# Editing a minibinder against NADH dehydrogenase 1 beta subcomplex subunit 7

The target was NADH dehydrogenase [ubiquinone] 1 beta subcomplex subunit 7, from commelinids.

Target sequence: MAETEIEGVKLGSSKPMIATQEEMVENRVPIPYRDQCAHLLIPLNKCRVAEFYLPWKCENERHAYEKCEYELVMERMLQMQKIRELQAAKKKGTLPGSVLPAPANV

Starting binder sequence: MKEMEEIFMAFIKKKEQQAEEELDYLRENGMYEQVKEFEEGFNKKKDELFDEFDDFIDDVEDDEDQ

This is the structural model for those sequences.
């Protein structure tokens, strides 16, 4: 999904992409999982295979990956909160919808 | 509000897909006690995540009235 801006707030994550495209292809990372946390998913999946998918194995790798994914989700939700705050301030202190909107998505 | 729900639901769906991989392995190997324990723990984790999301949304809505 391409990143967009709403009210000057970037959507998406400030976390860097650490896993390279080569690493993600070589390790068969599915497209929906190719995000800023893929570098933690790769070792988690390697551990799961090596440990025969036993649920009590790979706890450290699982925790690191889940923490990263949770942080991505929280960052996105905080971005939406900021957008709502800016829109609320616009509604209270500026012209109600008669002003030119932010640049339209083409 | 709907965008936040969509973001959170995508996160939940991703976790459900990962859980299904582990459950499929356990079922294929006849580890049904572990299936039950995993399902109960995962459902409890999901309930906790939904509670955290609801709390986050409540905080956002309270700020709108200020």
């Amino acid at each position: 999904m391409a990143e967009t801006e709403i009210e000057g707030v970037k959507l998406g994550s400030s976390k860097p992409m650490i896993a390279t495209q080569e690493e993600m292809v070589e390790n068969r990372v599915p497209i929906p999982y190719r995000d800023q946390c893929a570098h933690l998913l790769i070792p988690l999946n390697k551990c799961r295979v090596a440990e025969f998918y036993l649920p009590w194995k790979c706890e450290n790798e699982r925790h690191a990956y889940e923490k990263c994914e949770y942080e991505l989700v929280m960052e996105r939700m905080l971005q939406m909160q900021k957008i709502r705050e800016l829109q609320a301030a616009k509604k209270k202190g500026t012209l109600p919808g008669s002003v030119l909107p932010a640049p339209a998505n083409v | 509000m709907k965008e936040m729900e969509e973001i959170f639901m995508a996160f939940i769906k991703k976790k459900e897909q990962q859980a299904e991989e582990e459950l499929d392995y356990l079922r294929e190997n006849g580890m049904y006690e572990q299936v039950k324990e995993f399902e109960e723990g995962f459902n409890k984790k999901k309930d906790e995540l939904f509670d955290e999301f609801d709390d986050f949304i409540d905080d956002v809505e309270d700020d709108e009235d200020q």

Every structure and binding outcome described here was predicted by computation, and none was measured.

## Round 1: K14I

Lys14, in the binder's first helix, lay against target Tyr33 and formed salt bridges with target Asp35 and Glu69. With isoleucine in its place, binding was expected to decrease relative to the starting design. The variant could not be placed reliably on the target, plausibly because a hydrocarbon side chain cannot pair with those acids. The starting design remained the current lead.

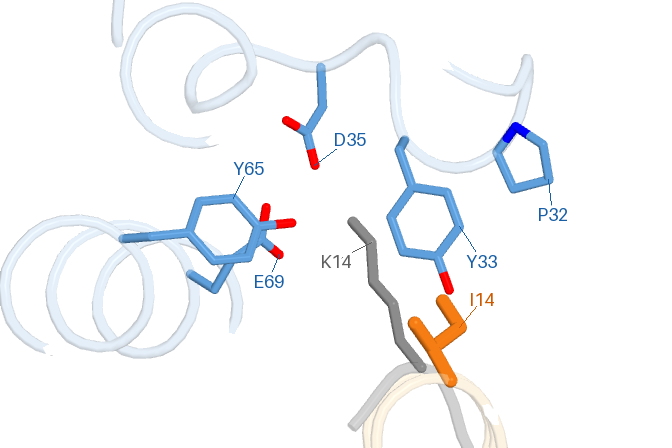
K14I overlaid on the earlier pose, with the old side chain gray, the new one orange, and target residues including Tyr33, Asp35 and Glu69 blue. Each close-up shows one of several predicted models, with close polar atoms joined by dashes; the text goes by what most predictions agree on, which may be fewer bonds.

## Round 2: M1W

Tryptophan replaced Met1, which sat at the binder's N-terminal tip and only grazed target Arg84. The prediction judged the edit detrimental, and it was dropped. No trustworthy binding arrangement emerged, a result that the faint original contact did not explain.

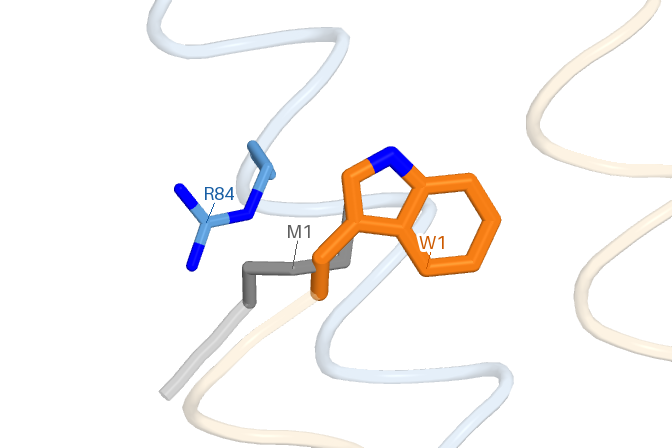
M1W shown with target Arg84.

## Round 3: K14R

Binder Lys14, the partner of target Tyr33, Asp35 and Glu69, became arginine. Predicted binding after the edit was about the same, so lysine stayed. Arginine reproduced the ring contact and the salt bridges, suggesting that either long, positively charged side chain could serve here.

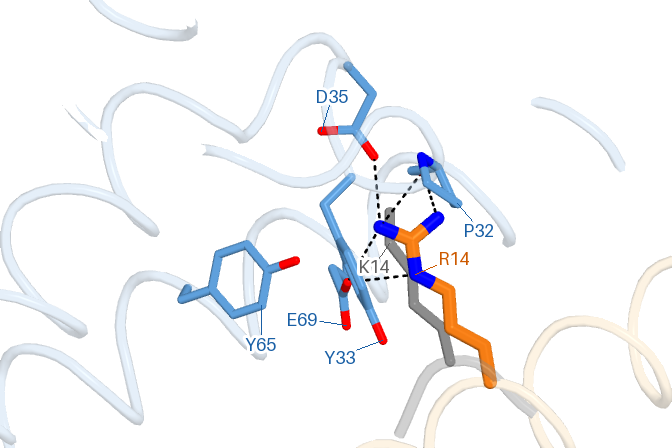
K14R among target Pro32, Tyr33, Asp35, Tyr65 and Glu69.

## Round 4: K14Y

Tyrosine took the place of binder Lys14, beside the target's Tyr33 ring and acidic Asp35 and Glu69. Binding was expected to fall below that of the current lead, which was retained. The variant found no dependable position on the target. Tyrosine can stack and hydrogen bond, but that apparently could not substitute for a positive charge.

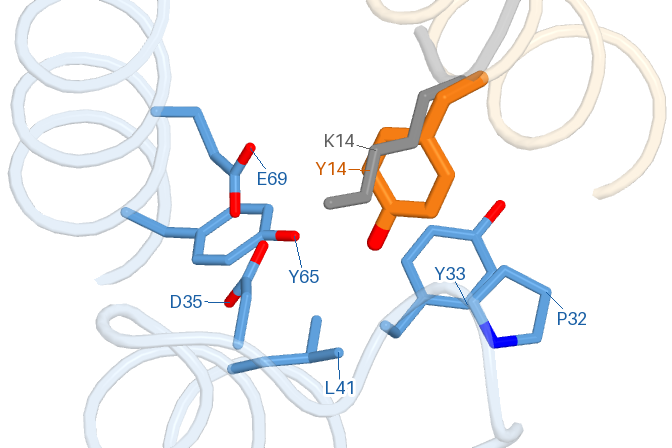
K14Y overlaid on the earlier pose, near target Tyr33, Asp35, Leu41 and Glu69.

## Round 5: Q18L

Gln18, a helical turn beyond binder Lys14, rested on target Tyr33 and was changed to leucine. The computed verdict was beneficial, and the variant became the current lead.

Leu18 kept the contact with target Tyr33, added Tyr65 and made a backbone-mediated hydrogen bond with Arg48. Binder Glu21, Glu22 and Tyr25 gained contacts with target Tyr53, Pro55 and Leu54, respectively, while binder Phe56 left target Met74. A nonpolar side chain probably suited these aromatic surroundings better than an amide, which is costly to remove from water.

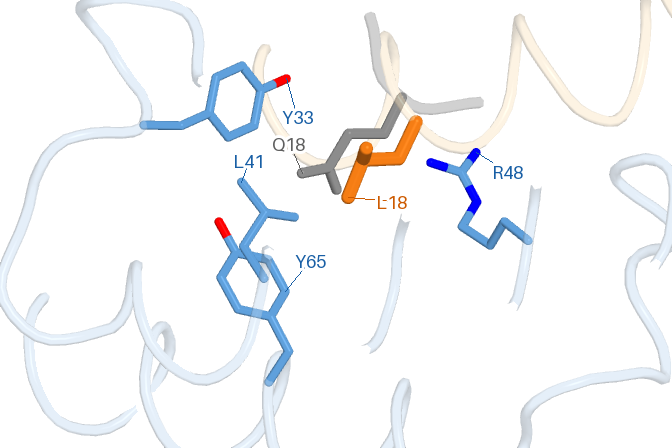
Q18L with target Tyr33, Leu41, Arg48 and Tyr65.

## Round 6: M4F

Phenylalanine replaced Met4, which touched target Met80 and Gln81 from the start of the binder's first helix. Modelled binding was stronger, and the edit was carried forward.

Phe4 held those contacts and also reached target Met77 and Arg84, although binder Met1 lost its packing against that arginine. The broad, rigid ring likely covered this face of the target helix more fully than flexible methionine had.

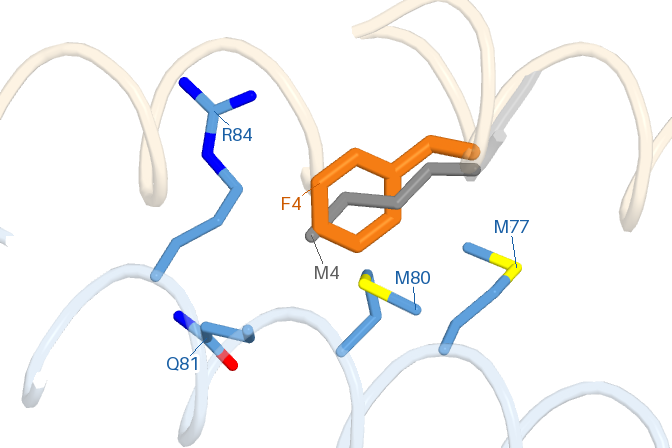
M4F beside target Met77, Met80, Gln81 and Arg84.

## Round 7: E22Q

Glu22, in the binder's first helix, formed salt bridges with target Arg48 and Arg62 and touched Tyr53 and Pro55. Once it became glutamine, binding was expected to decrease, and the current lead stood.

Gln22 stayed against target Pro55 and hydrogen bonded to the Tyr53 backbone, but the salt bridges disappeared and contacts shifted at binder Glu21 and Tyr25. In this background, the new hydrogen bonding seemingly did not repay the lost charge pairing.

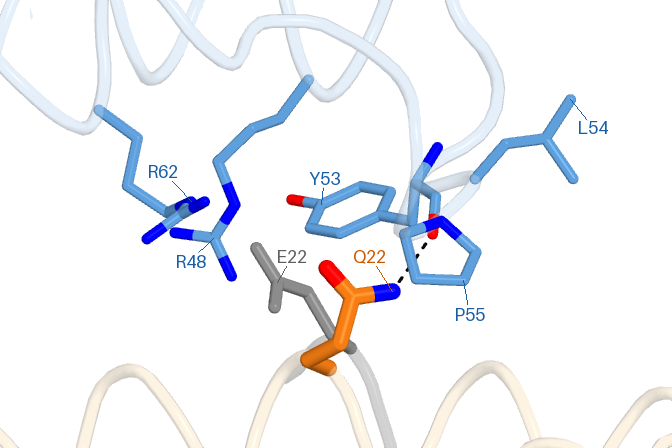
E22Q with target Arg48, Tyr53, Pro55 and Arg62.

## Round 8: Q17R

Arginine replaced Gln17, a first-helix binder residue that hydrogen bonded to target Tyr33. The edit was predicted to be inconsequential and was not adopted in this round. Arg17 only brushed that tyrosine, while binder Lys14 gained a hydrogen bond to the backbone of target Pro32. The loss and gain may have cancelled.

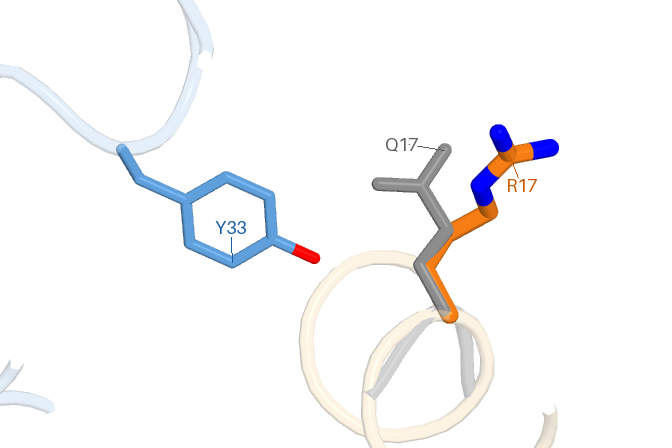
Q17R beside target Tyr33.

## Round 9: K14H

Binder Lys14, still engaging target Tyr33, Asp35 and Glu69, was changed to histidine. Predicted binding was far weaker, and lysine was kept.

His14 touched target Tyr33 and Glu69 and hydrogen bonded to Tyr65, but formed no salt bridges. Histidine is shorter and mostly uncharged at neutral pH. Together with isoleucine, tyrosine and arginine, it pointed to a need for positive charge with enough reach.

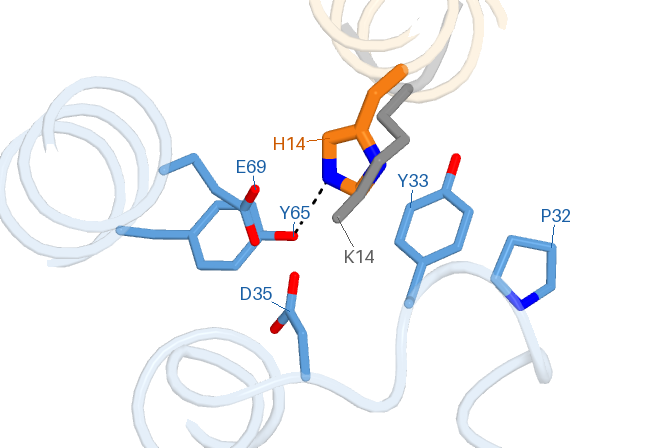
K14H among target Tyr33, Asp35, Tyr65 and Glu69.

## Round 10: F11V

Phe11, in the binder's first helix, spread across target Glu69, Tyr70 and Val73 before valine replaced it. Binding was expected to drop far below that of the current lead, so the edit was discarded. Val11 reached only target Val73. The small side chain probably left a gap, and valine's branching near the backbone also tends to disfavor helices.

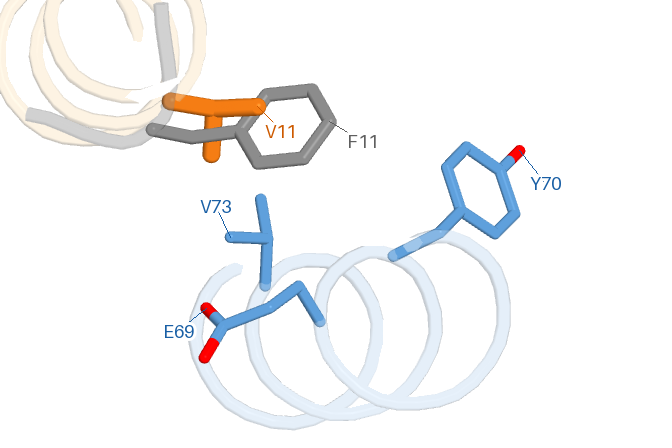
F11V facing target Glu69, Tyr70 and Val73.

## Round 11: L26M

Methionine replaced Leu26, which leaned on target Pro55 from late in the binder's first helix. The computed verdict was neutral, and leucine stayed. Met26 met the same proline, suggesting that this spot accepted either nonpolar shape.

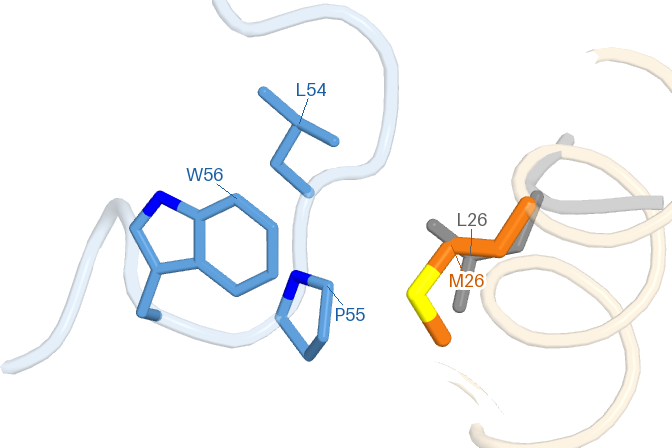
L26M near target Leu54, Pro55 and Trp56.

## Round 12: F4R, I7E and L18T

Three first-helix binder residues changed together. Phe4, on target Met77, Met80, Gln81 and Arg84, became arginine. Ile7, on target Arg76 and Met77, became glutamate. Leu18, contacting target Tyr33, Tyr65 and Arg48, became threonine. Modelled binding was much weaker, and none was kept.

The variant had no convincing placement on the target. Exchanging nonpolar side chains for charged or polar ones likely undermined the packing, though no single edit could be blamed.

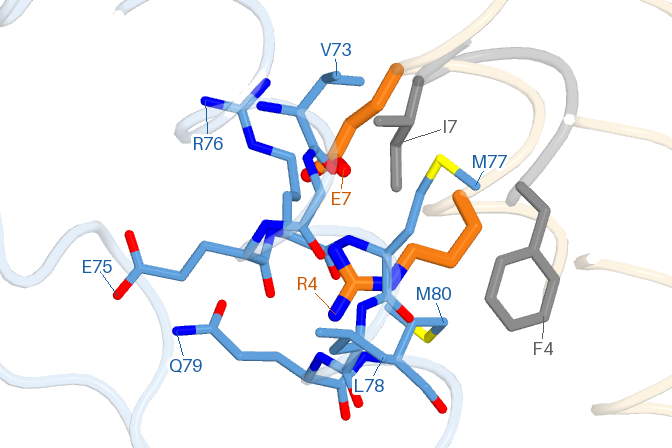
F4R and I7E overlaid on the earlier pose, along target residues Val73 to Met80.

## Round 13: Q17R, E22Q and E37I

Binder Gln17, hydrogen bonded to target Tyr33, became arginine, and binder Glu22, paired with target Arg48 and Arg62, became glutamine. Glu37, in the binder's second helix, had no consistent target contact and became isoleucine. With all three, binding was expected to increase, making this the current lead.

Arg17 skimmed target Pro32 and Tyr33, Gln22 lay against target Tyr53 and hydrogen bonded to its backbone, and Ile37 reached target Pro55. Binder Leu26 and Gln34 gained contacts with that target loop, while binder Leu18, Glu21 and Tyr25 each lost some packing.

Alone, Q17R had been neutral and E22Q unfavorable, so added nonpolar coverage of the loop was a plausible explanation. However, E37I was never tried by itself, and the gain belonged to the combination.

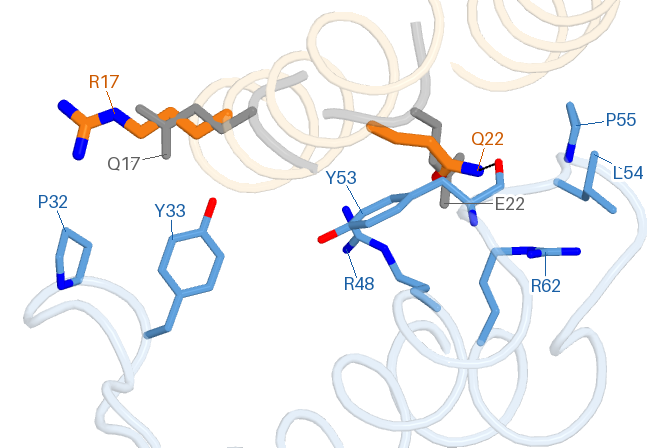
E22Q and Q17R with target Tyr33, Arg48, Tyr53, Pro55 and Arg62.

## Round 14: K14R, E21M and I37M

Binder Lys14, at target Tyr33, Asp35 and Glu69, became arginine. Methionine replaced both binder Glu21, salt bridged to target Arg48, and binder Ile37, on target Pro55. The prediction rated the set detrimental, and it was dropped.

Arg14 kept its salt bridges and Met37 still touched target Pro55. Met21 met target Pro30 instead of Arg48, and binder Leu18 traded target Leu41 and Arg48 for Tyr33. A looser hold on Arg48 may have mattered, despite a new hydrogen bond to it from binder Gln22, but the edits' effects could not be separated.

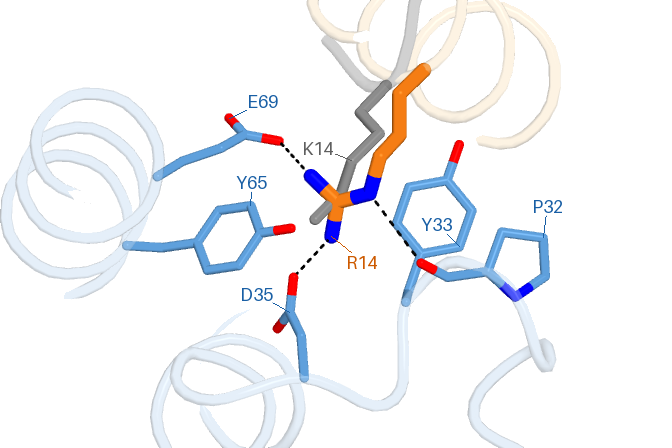
K14R with target Pro32, Tyr33, Asp35 and Glu69.

## Round 15: M1Q

Binder Met1, in glancing contact with target Arg84, became glutamine. Predicted binding was weaker, so methionine remained. Gln1 touched that arginine just as lightly, and the contacts again offered no explanation.

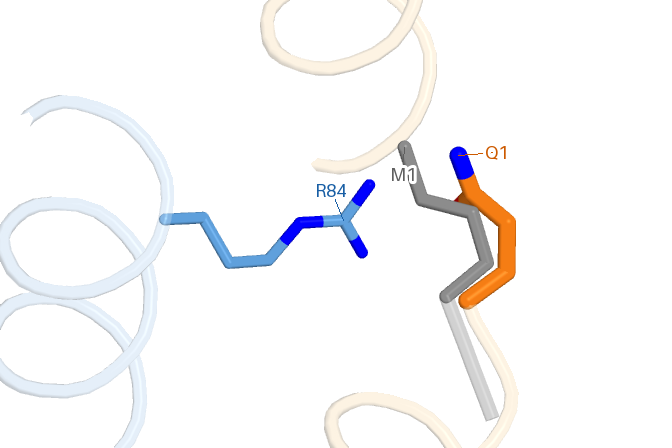
M1Q shown with target Arg84.

## Round 16: F4Y

Tyrosine replaced binder Phe4, adding a hydroxyl to the ring that covered target Met77, Met80, Gln81 and Arg84. Binding was expected to decline relative to the current lead, and the edit was set aside.

Tyr4 kept those neighbors and even hydrogen bonded to the backbone of target Gln81, so the contacts alone did not account for the decline. Stripping water from the hydroxyl may have cost more than the bond returned.

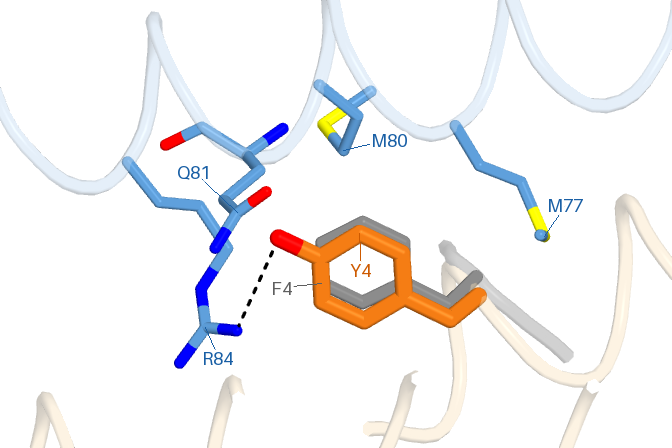
F4Y beside target Met77, Met80, Gln81 and Arg84.

## Round 17: L18H

Binder Leu18, by then nestled against target Leu41, Arg48 and Tyr65, became histidine. The computed verdict was unfavorable, and leucine was retained.

His18 touched target Tyr33, Leu41 and Leu44 and hydrogen bonded to Asn45 and Arg48. It left target Tyr65, however, and binder Glu21 lost its salt bridge to Arg48. Like the original glutamine, histidine was probably too polar for this site.

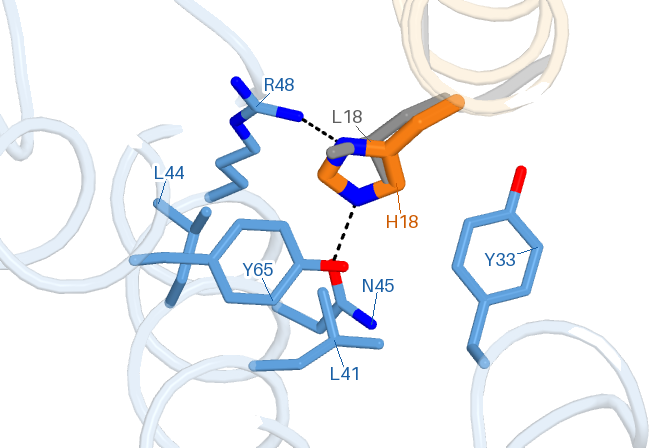
L18H among target Tyr33, Leu41, Leu44, Asn45, Arg48 and Tyr65.

## Round 18: Q34P

Proline replaced Gln34, which touched target Pro55 and Trp56 from the beginning of the binder's second helix. Modelled binding was stronger, and the variant became the current lead.

Pro34 kept those contacts and added target Leu54. Binder Met31 also reached Leu54, and binder Ile37 reached target Trp56. The compact ring likely suited this hydrophobic loop. Proline usually disrupts the middle of a helix, but fits the first turn, where its missing backbone NH is not needed.

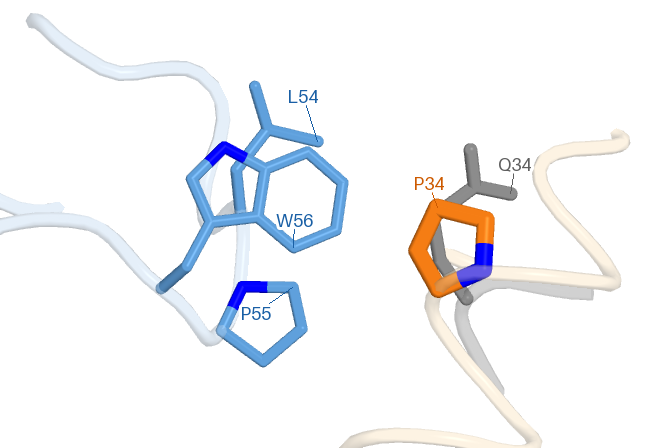
Q34P beside target Leu54, Pro55 and Trp56.

## Round 19: F11I, K14A and D63L

Binder Phe11, on target Glu69, Tyr70 and Val73, became isoleucine. Binder Lys14, engaging target Pro32, Tyr33, Asp35 and Glu69, became alanine. Asp63, late in the binder's second helix and near the similarly charged target Glu85, became leucine. Binding was expected to fall sharply, and the current lead stood.

No reliable complex was obtained. Losing the ring and the positive charge fitted earlier setbacks at those positions, but any benefit from removing the repulsion at Asp63 could not be judged.

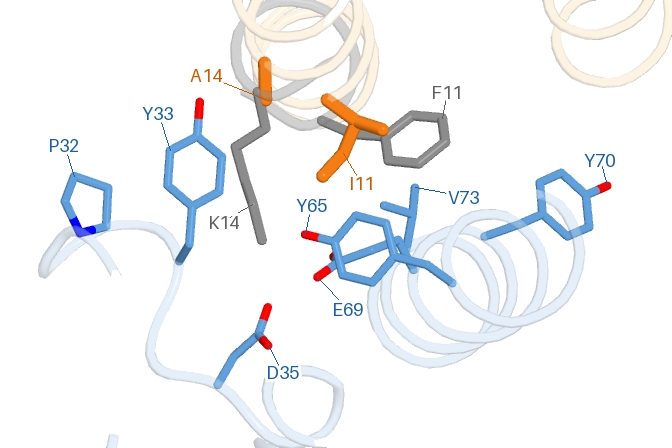
K14A and F11I with target Tyr33, Asp35, Glu69, Tyr70 and Val73.

## The final design: M4F, Q17R, Q18L, E22Q, Q34P and E37I

The best design came from round 18 and was predicted to bind far better than the starting one, with a confidently modelled interface.

Final binder sequence: MKEFEEIFMAFIKKKERLAEEQLDYLRENGMYEPVKIFEEGFNKKKDELFDEFDDFIDDVEDDEDQ

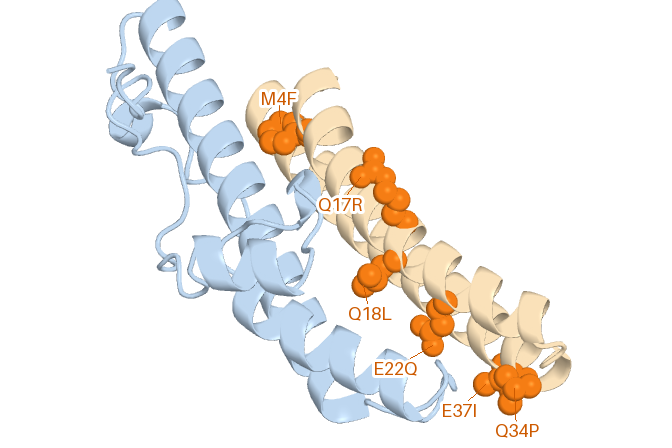
The whole final complex, with the target pale blue, the binder pale orange and the side chains that differ from the start as orange spheres.

## What the predictions favored

Along the target helix running through Glu69 to Arg84, the predictions favored phenylalanine at binder positions 4 and 11. Position 14 needed a long, positive side chain, lysine or arginine, to pair with target Asp35 and Glu69. Position 18 did best with nonpolar leucine against target Leu41, Arg48 and Tyr65.

At the target's Phe52 to Trp56 loop, the predictions favored proline at binder position 34 and accepted leucine or methionine at 26. Ile37 was supported only together with Arg17 and Gln22. Binder Tyr25, Leu49, Phe53 and Phe56 also lined the interface but were never edited.

The changes to avoid, by these predictions, were removing the charge at binder position 14, shrinking the ring at 11, adding polarity at 4 or 18, neutralizing Glu22 on its own, and replacing Met1 with tryptophan or glutamine. Extra hydrogen bonds did not, by themselves, make up for disturbing a salt bridge or a well-fitted nonpolar side chain.